Biochemist: The target is an AAA+ ATPase domain-containing protein from Bacillota.

Target sequence: MACVKVASFPFFKTLDDFDFDFQPTVNKQQIMDLASLRFIENNENILFVGTPGVGKTHLATAIGIECARSRYSTYFISFHELIAQLKKALLENRLETRLKHFAKYKILIIDEIGYLPIDLDASNLFFQLIAKRYEKHCTIITTNSNFSKWPDIFGSPTIANAILDRLLHHSHIISIKGPIL

Starting minibinder: DYDYDDYDAYFAALNAELDARQAEDDEDDEYAEEMGYYRPYNKEGKRKTFEERVAKVQEIIDRQQ

Predicted starting complex, target first:
């Protein structure tokens, strides 16, 4: 409906489109439990972890589509684009407005965290968004990177710790390994 | 040019605030972890350290194999 149209999904692929038989490392029942959307009741996060090309973005998008179809405000954005928008808003003296914009979505999907390292200022901007959403809304992320590498990605062990603590607090970890689809 | 020490001090204080929080319940829920759910407190009821977080996440990931 309208929520699906404004969510900015990168493609329209649902759970029915996902081939669980060709990605056996994914627990289908675990995904279907998340698709029941009960995680939203307690503002729980979902973290998809695994190597490139194994289906993380598909599953994140599919759950996001279920959320939008159930009329939860939902938005999909790549990590790099999110950082670029926050940096631009800072330069234009409208950072707080932009942070509030992303903080308001009940479901925010942030794709490909940690693909490339970012600078300390960008890491601080990202933390400010995560802190605004913490315990209030559901954040879904996908990442190719082991969390032990997040200090290098964010440029600081203490910033990475603050971000990771809040993302993980009430979260579901979904590991996807195996063949590239 | 940002001062790394200013960021480090600021975030260290935020992390210390979280570390001081009391656990809401101290039950070890192995079933929740089998379903992929992360628990933020250790068995002593203290907030996990960074090393404990990374290790627990890896344990949850390994169980899903």
């Amino acid at each position: 409906m309208a929520c699906v149209k404004v969510a900015s999904f990168p493609f329209f692929k649902t759970l029915d489109d996902f081939d669980f038989d060709f990605q056996p490392t994914v627990n289908k029942q675990q995904i279907m439990d998340l698709a029941s959307l009960r995680f939203i009741e307690n503002n729980e996060n979902i973290l998809f972890v695994g190597t490139p090309g194994v289906g993380k973005t598909h599953l994140a998008t599919a759950i996001g589509i279920e959320c939008a179809r159930s009329r939860y405000s939902t938005y999909f954005i790549s990590f790099h684009e999110l950082i670029a928008q926050l940096k631009k808003a800072l330069l234009e003296n409208r950072l707080e407005t932009r942070l509030k914009h992303f903080a308001k979505y009940k479901i925010l999907i942030i794709d490909e965290i940690g693909y490339l390292p970012i600078d300390l200022d960008a890491s601080n901007l990202f933390f400010q968004l995560i802190a605004k959403r913490y315990e209030k809304h559901c954040t879904i992320i996908t990442t190719n990177s082991n969390f032990s590498k997040w200090p290098d990605i964010f440029g600081s062990p203490t910033i990475a710790n603050a971000i990771l603590d809040r993302l993980l607090h009430h979260s579901h970890i979904i590991s996807i390994k195996g063949p590239i689809l | 040019d940002y001062d790394y020490d200013d960021y480090d001090a600021y975030f260290a204080a935020l992390n210390a605030e979280l570390d001081a929080r009391q656990a809401e319940d101290d039950e070890d829920d192995e079933y929740a972890e089998e379903m992929g759910y992360y628990r933020p407190y250790n068995k002593e009821g203290k907030r996990k350290t960074f090393e404990e977080r990374v290790a627990k996440v890896q344990e949850i990931i390994d169980r899903q194999q």

Structural biologist: The structures and binding effects, however plausible, are computed rather than measured.

Biochemist: How do you rate F11->H with N15->Q in the binder's first helix?

Structural biologist: Harmful, the prediction says. F11 lies against the target's F127, T158, I159 and A162, and N15 hydrogen-bonds to T158's backbone. The variant has no reliable placement. Histidine may be too polar for this patch, but either change could be responsible.

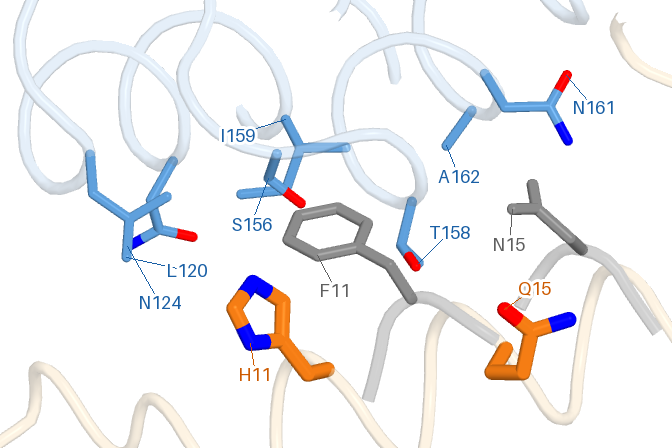
F11->H and N15->Q near target T158, I159 and A162, with old side chains gray, new ones orange and target residues blue. Dashes in these pictures mark polar contacts in a single prediction; the description keeps to bonds found in a majority of the models.

Biochemist: Does R53->A, in the third helix, gain or lose affinity?

Structural biologist: It gains predicted affinity and becomes the current lead. That is surprising: arginine bonds to the target's N161 and D165, whereas alanine only grazes L168. New hydrogen bonds elsewhere, from binder N15 to target N161 and binder Q58 to target N146, may compensate.

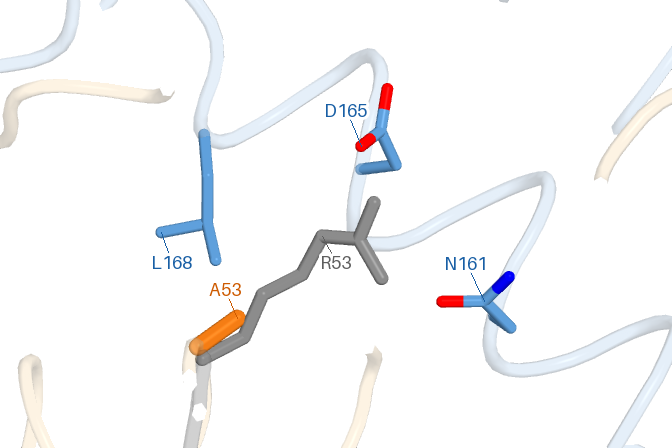
R53->A beside target N161, D165 and L168.

Biochemist: Will Y2->H with A53->K engage the target more strongly?

Structural biologist: Yes, in the model, and both are kept. Lysine restores the hydrogen bond to target N161 and the salt bridge to D165, while binder position 2 lets go of D121. Arginine made the same bonds, so these alone don't explain the gain.

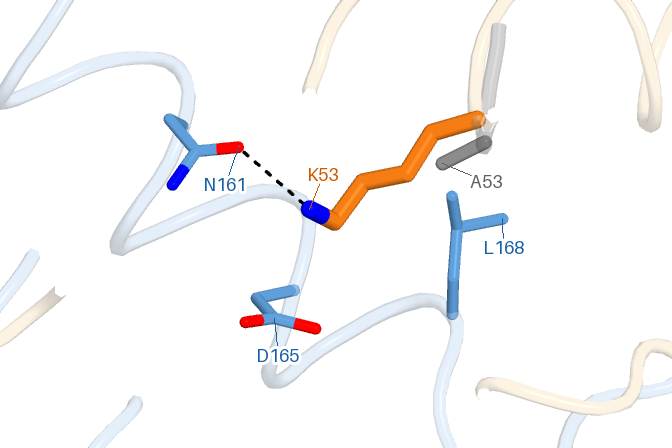
A53->K beside target N161, D165 and L168.

Biochemist: Does P40->T, in a binder loop, improve recognition?

Structural biologist: No, predicted recognition worsens. Proline rests on the target's H169; threonine adds hydrogen bonds to H169 and D165's backbone. However, the binder's first helix loses contacts with target L120, N124 and T158, which may outweigh them.

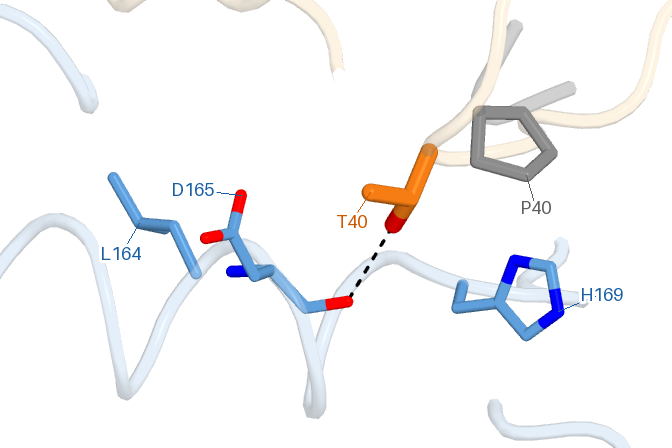
P40->T near target D165 and H169.

Biochemist: How would you rate Y7->F with F50->L?

Structural biologist: Most likely harmful to binding. Without its hydroxyl, binder residue 7 loses the hydrogen bond to target D121, and it also leaves L120. In the third helix, the smaller leucine retains target P151 but not N161 or L164. Either loss could matter.

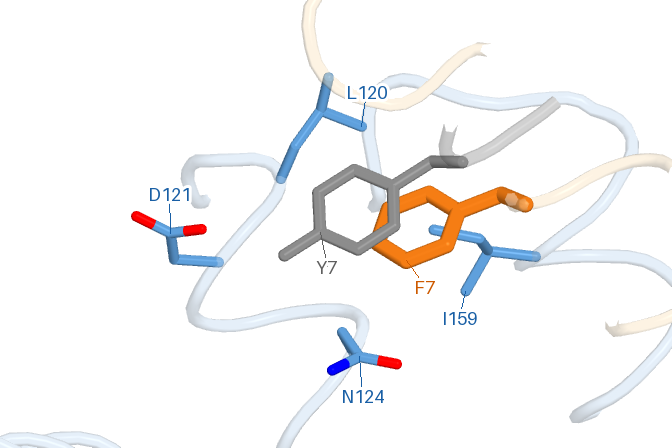
Y7->F among target L120, D121, N124 and I159.

Biochemist: Is affinity gained or lost with I61->F?

Structural biologist: Lost, by the prediction. Isoleucine, in the third helix, fits against the target's strand residues V49 and S175, while phenylalanine touches only S175. The flat ring probably fits this site less well.

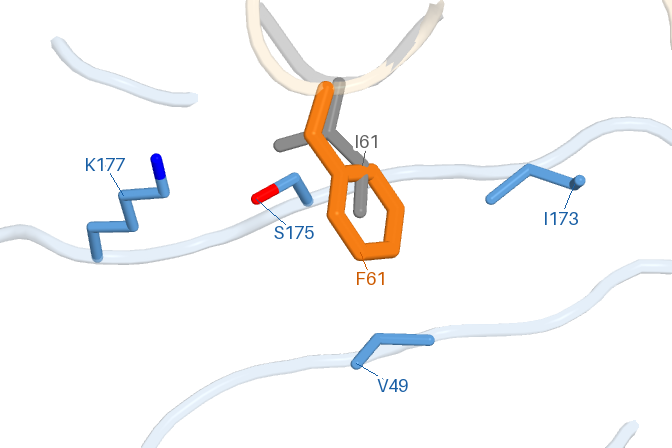
I61->F near target V49 and S175.

Biochemist: Will Y7->L with Q64->Y bind more strongly?

Structural biologist: No, far less strongly in the model, with no dependable binding geometry. Leucine cannot make Y7's hydrogen bond to target D121, and tyrosine replaces the amide through which Q64 holds the backbone of target I173 and S175. Their effects can't be separated.

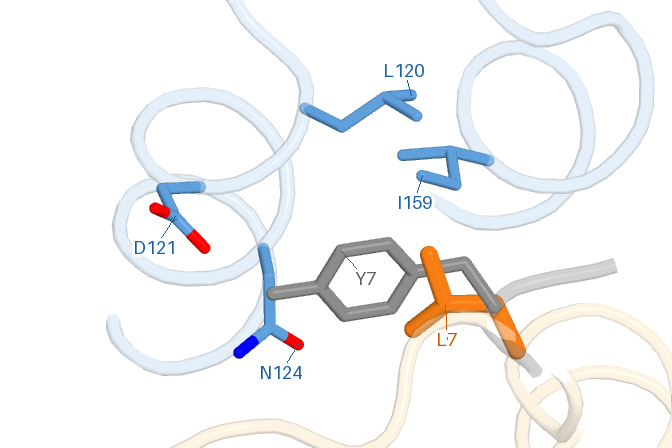
Y7->L among target L120, D121, N124 and I159.

Biochemist: Do Y7->E and Y38->R improve recognition?

Structural biologist: No, it is predicted to be far worse, and the docking is uncertain. Glutamate would put a negative charge near target D121, and arginine would replace a loop ring lying against target L168 and I173. Both seem poor chemical matches.

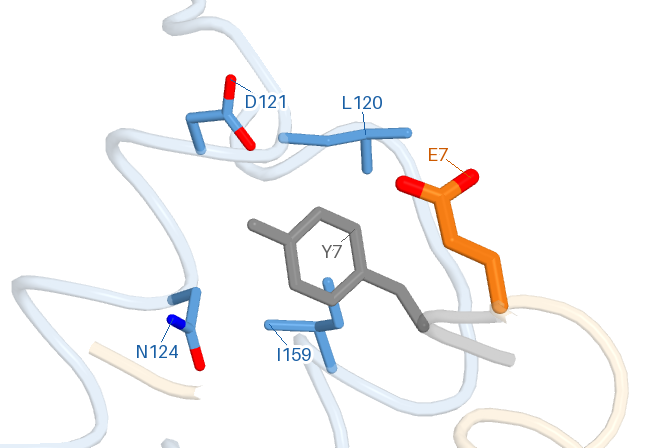
Y7->E, laid onto the earlier design's pose, near target L120, D121, N124 and I159.

Biochemist: What is your rating of L18->V with E24->D?

Structural biologist: Beneficial, by the prediction, so this becomes the current lead. Leucine in the first helix presses on target D165, whereas valine just brushes D165 and R166. Neither loop residue at 24 makes a lasting contact. The gain may be indirect: binder D19 no longer sits near the like-charged D165, and binder R47 regains a hydrogen bond to target Y134.

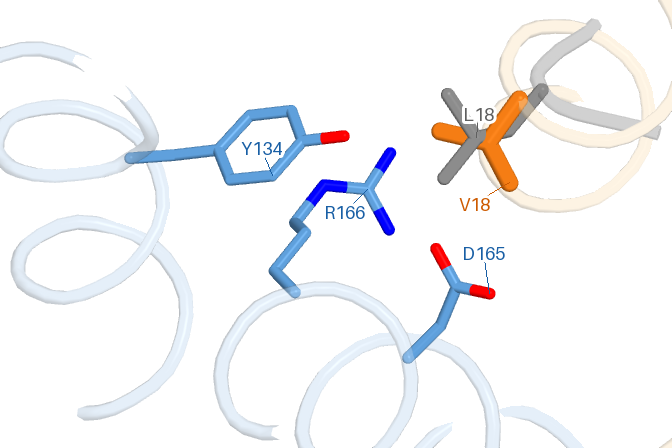
L18->V near target Y134, D165 and R166.

Biochemist: Does F11->L with Q64->N gain or lose affinity?

Structural biologist: It loses a great deal of predicted affinity, and no trustworthy complex emerges. Leucine may underfill F11's site between target F127 and I159, and asparagine may be too short to reach the backbone of target I173 and S175.

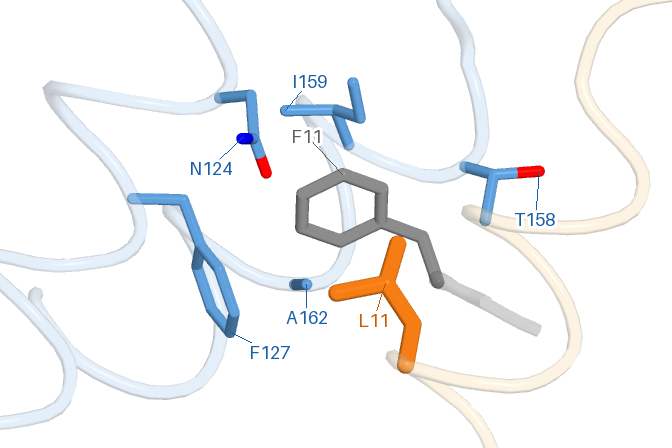
F11->L among target N124, F127, T158, I159 and A162.

Biochemist: Will L14->A with E34->R strengthen the interaction?

Structural biologist: Yes, in the model, and both carry forward. Alanine preserves leucine's contact with target F127 and its backbone hydrogen bond to R166. In the second helix, E34 has no steady partner, but arginine forms a salt bridge with target D33 and a backbone hydrogen bond to Q30. Binder M35 also settles against target D33 and L34. The charge pairing plausibly helps, though it isn't tested alone.

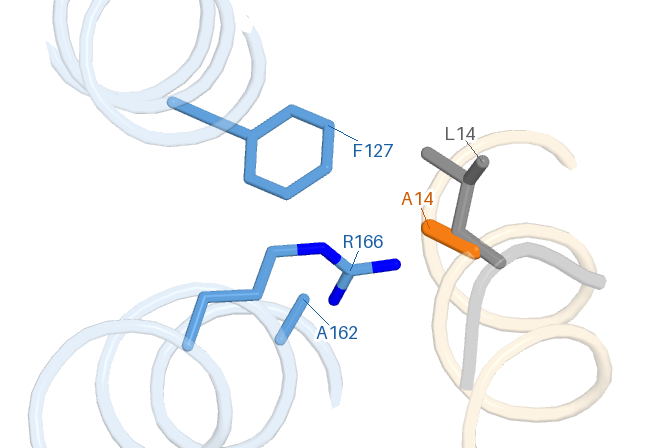
L14->A near target F127, A162 and R166.

Biochemist: Does Y10->F improve recognition?

Structural biologist: No, predicted recognition is about the same, so the current lead stands. Either ring lies against target F127 from the first helix, suggesting the hydroxyl adds little.

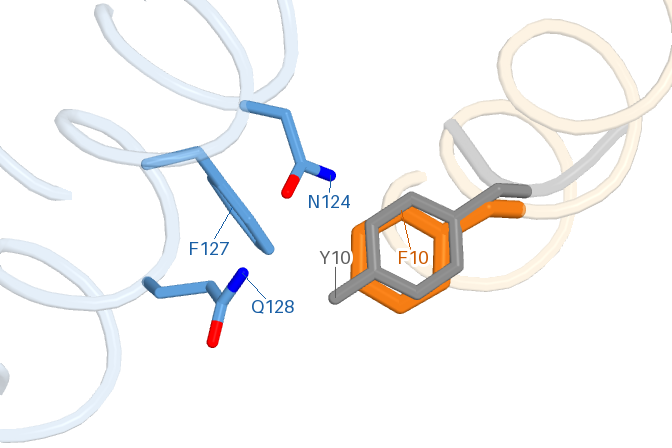
Y10->F near target N124, F127 and Q128.

Biochemist: And how do you rate Y10->F together with Q22->G?

Structural biologist: Most likely neutral for binding, and neither is kept. The ring still meets target F127, and loop position 22 stays off the target either way. Binder R34 loses its backbone bond to target Q30 at no evident cost.

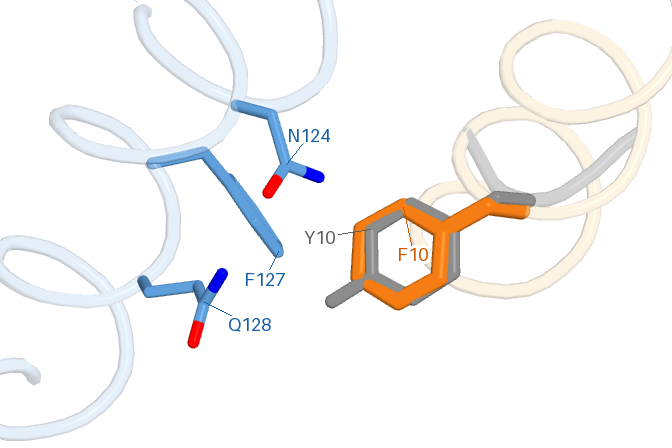
Y10->F in this variant, near target N124, F127 and Q128.

Biochemist: What happens to affinity with R47->H and V57->Y?

Structural biologist: Predicted affinity falls sharply, leaving no credible binding mode. From its loop, R47 pairs with target D165 and hydrogen-bonds to Y134 and H169; histidine is shorter and mostly uncharged. In the third helix, tyrosine may overcrowd V57's place against target F147 and L168.

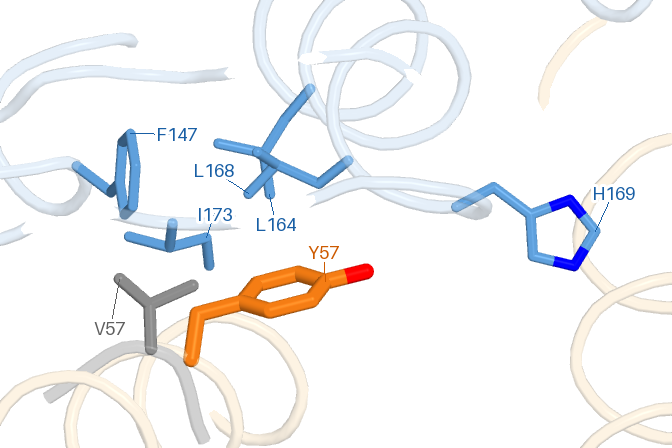
V57->Y near target F147 and L168.

Biochemist: Will N15->M with I61->L engage the target more strongly?

Structural biologist: No, less strongly, the model suggests. Methionine still touches target N161 and A162 but gives up asparagine's hydrogen bonds to N161 and the backbone of T158 and A162. Leucine keeps target V49 and S175 and adds I173. I suspect the lost hydrogen bonds, but can't isolate them.

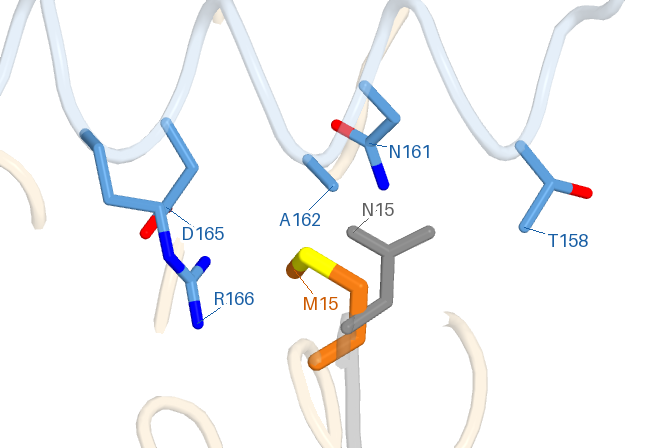
N15->M near target T158, N161, A162 and D165.

Biochemist: Does R21->E with P40->T confer better recognition?

Structural biologist: Yes, predicted recognition improves, making this the current lead. Loop residue 21 keeps its hydrogen bond to target Y134 but trades a salt bridge with E135 for a like-charge approach, so charge doesn't explain the gain. Threonine adds a hydrogen bond to target H169, and binder D24 gains one to H170. P40->T alone hurt an earlier design, so its effect may depend on context.

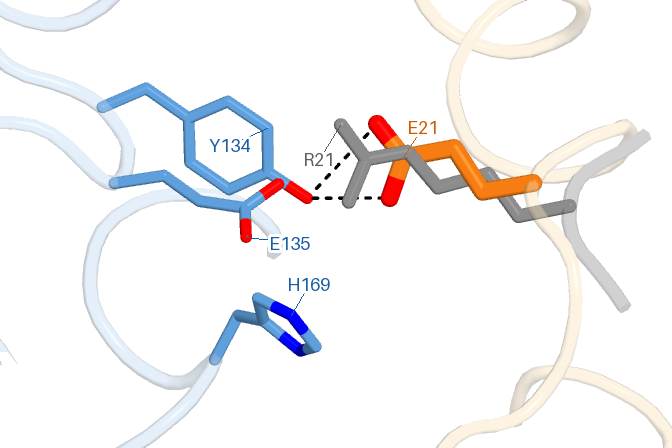
R21->E near target Y134 and E135.

Biochemist: How do you rate F11->W with A14->Q?

Structural biologist: Harmful, by the prediction. Tryptophan reaches target L120 and hydrogen-bonds to N124 but abandons F127 and A162, while glutamine keeps alanine's contacts. Binder R34 also loses its salt bridge to target D33. The larger ring may shift the binder's seating.

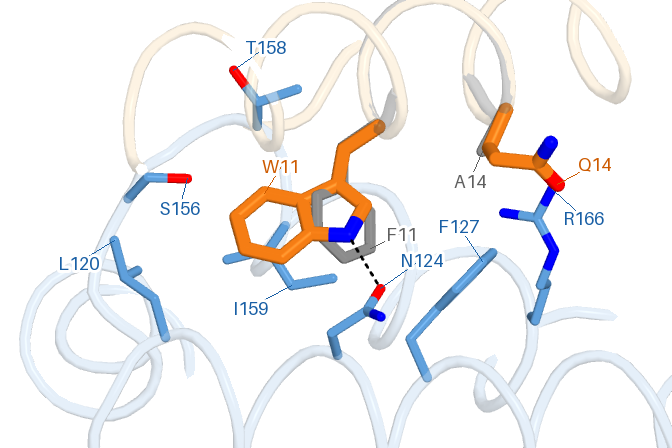
F11->W and A14->Q near target L120, N124, F127 and R166.

Biochemist: Does G36->L with Y38->V gain or lose affinity?

Structural biologist: It loses heavily in the prediction. In the current lead, these loop residues pair backbone to backbone with target I173 and S171, and Y38 rests on L168. The replacements lose that pairing and only skim the surface. The loop may need glycine's flexibility, tyrosine's bulk, or both.

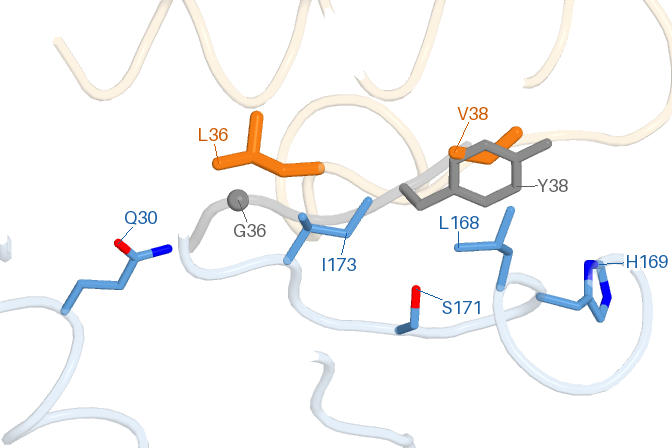
G36->L and Y38->V near target L168, S171 and I173.

Biochemist: Which design is best overall?

Structural biologist: The one carrying Y2->H, L14->A, L18->V, R21->E, E24->D, E34->R, P40->T and R53->K. It is predicted to bind far better than the starting design, with a confidently modelled interface.

Final sequence: DHDYDDYDAYFAAANAEVDAEQADDDEDDEYAERMGYYRTYNKEGKRKTFEEKVAKVQEIIDRQQ

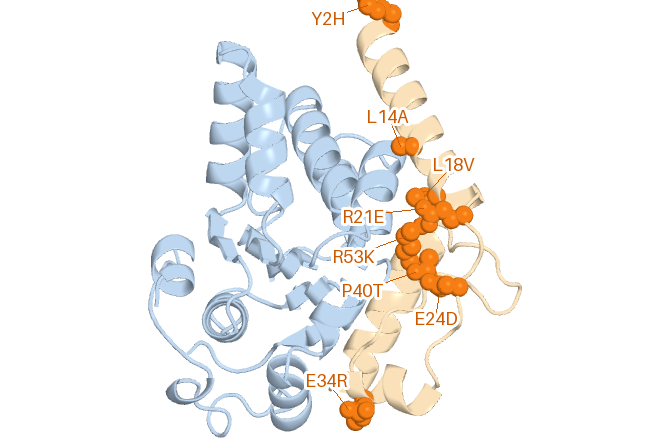
The final complex, with the target pale blue, the binder pale orange and side chains that differ from the start as orange spheres.

Biochemist: What does this target want from a binder?

Structural biologist: The predictions favor the following, though much of it rests on paired changes. In the first helix, keep Y7 for target D121, F11 for the hydrophobic patch around F127 and I159, and N15 for hydrogen bonds around N161. Small side chains suffice at binder positions 14 and 18, and either tyrosine or phenylalanine serves at 10.

Meet target D33 and D165 with positive charges from binder R34, R47 and K53, although alanine also does well at 53. Preserve G36 and Y38 for backbone pairing with the target's strand. In the third helix, keep F50 against target P151 and L164, compact aliphatic residues at 57 and 61, and Q64 to reach the strand's backbone.

Avoid new rings at 57 or 61, resizing F11, and removing the hydrogen-bonding groups at 7, 15 and 64. Judge each change across the whole interface, since a bond gained locally can come with losses elsewhere.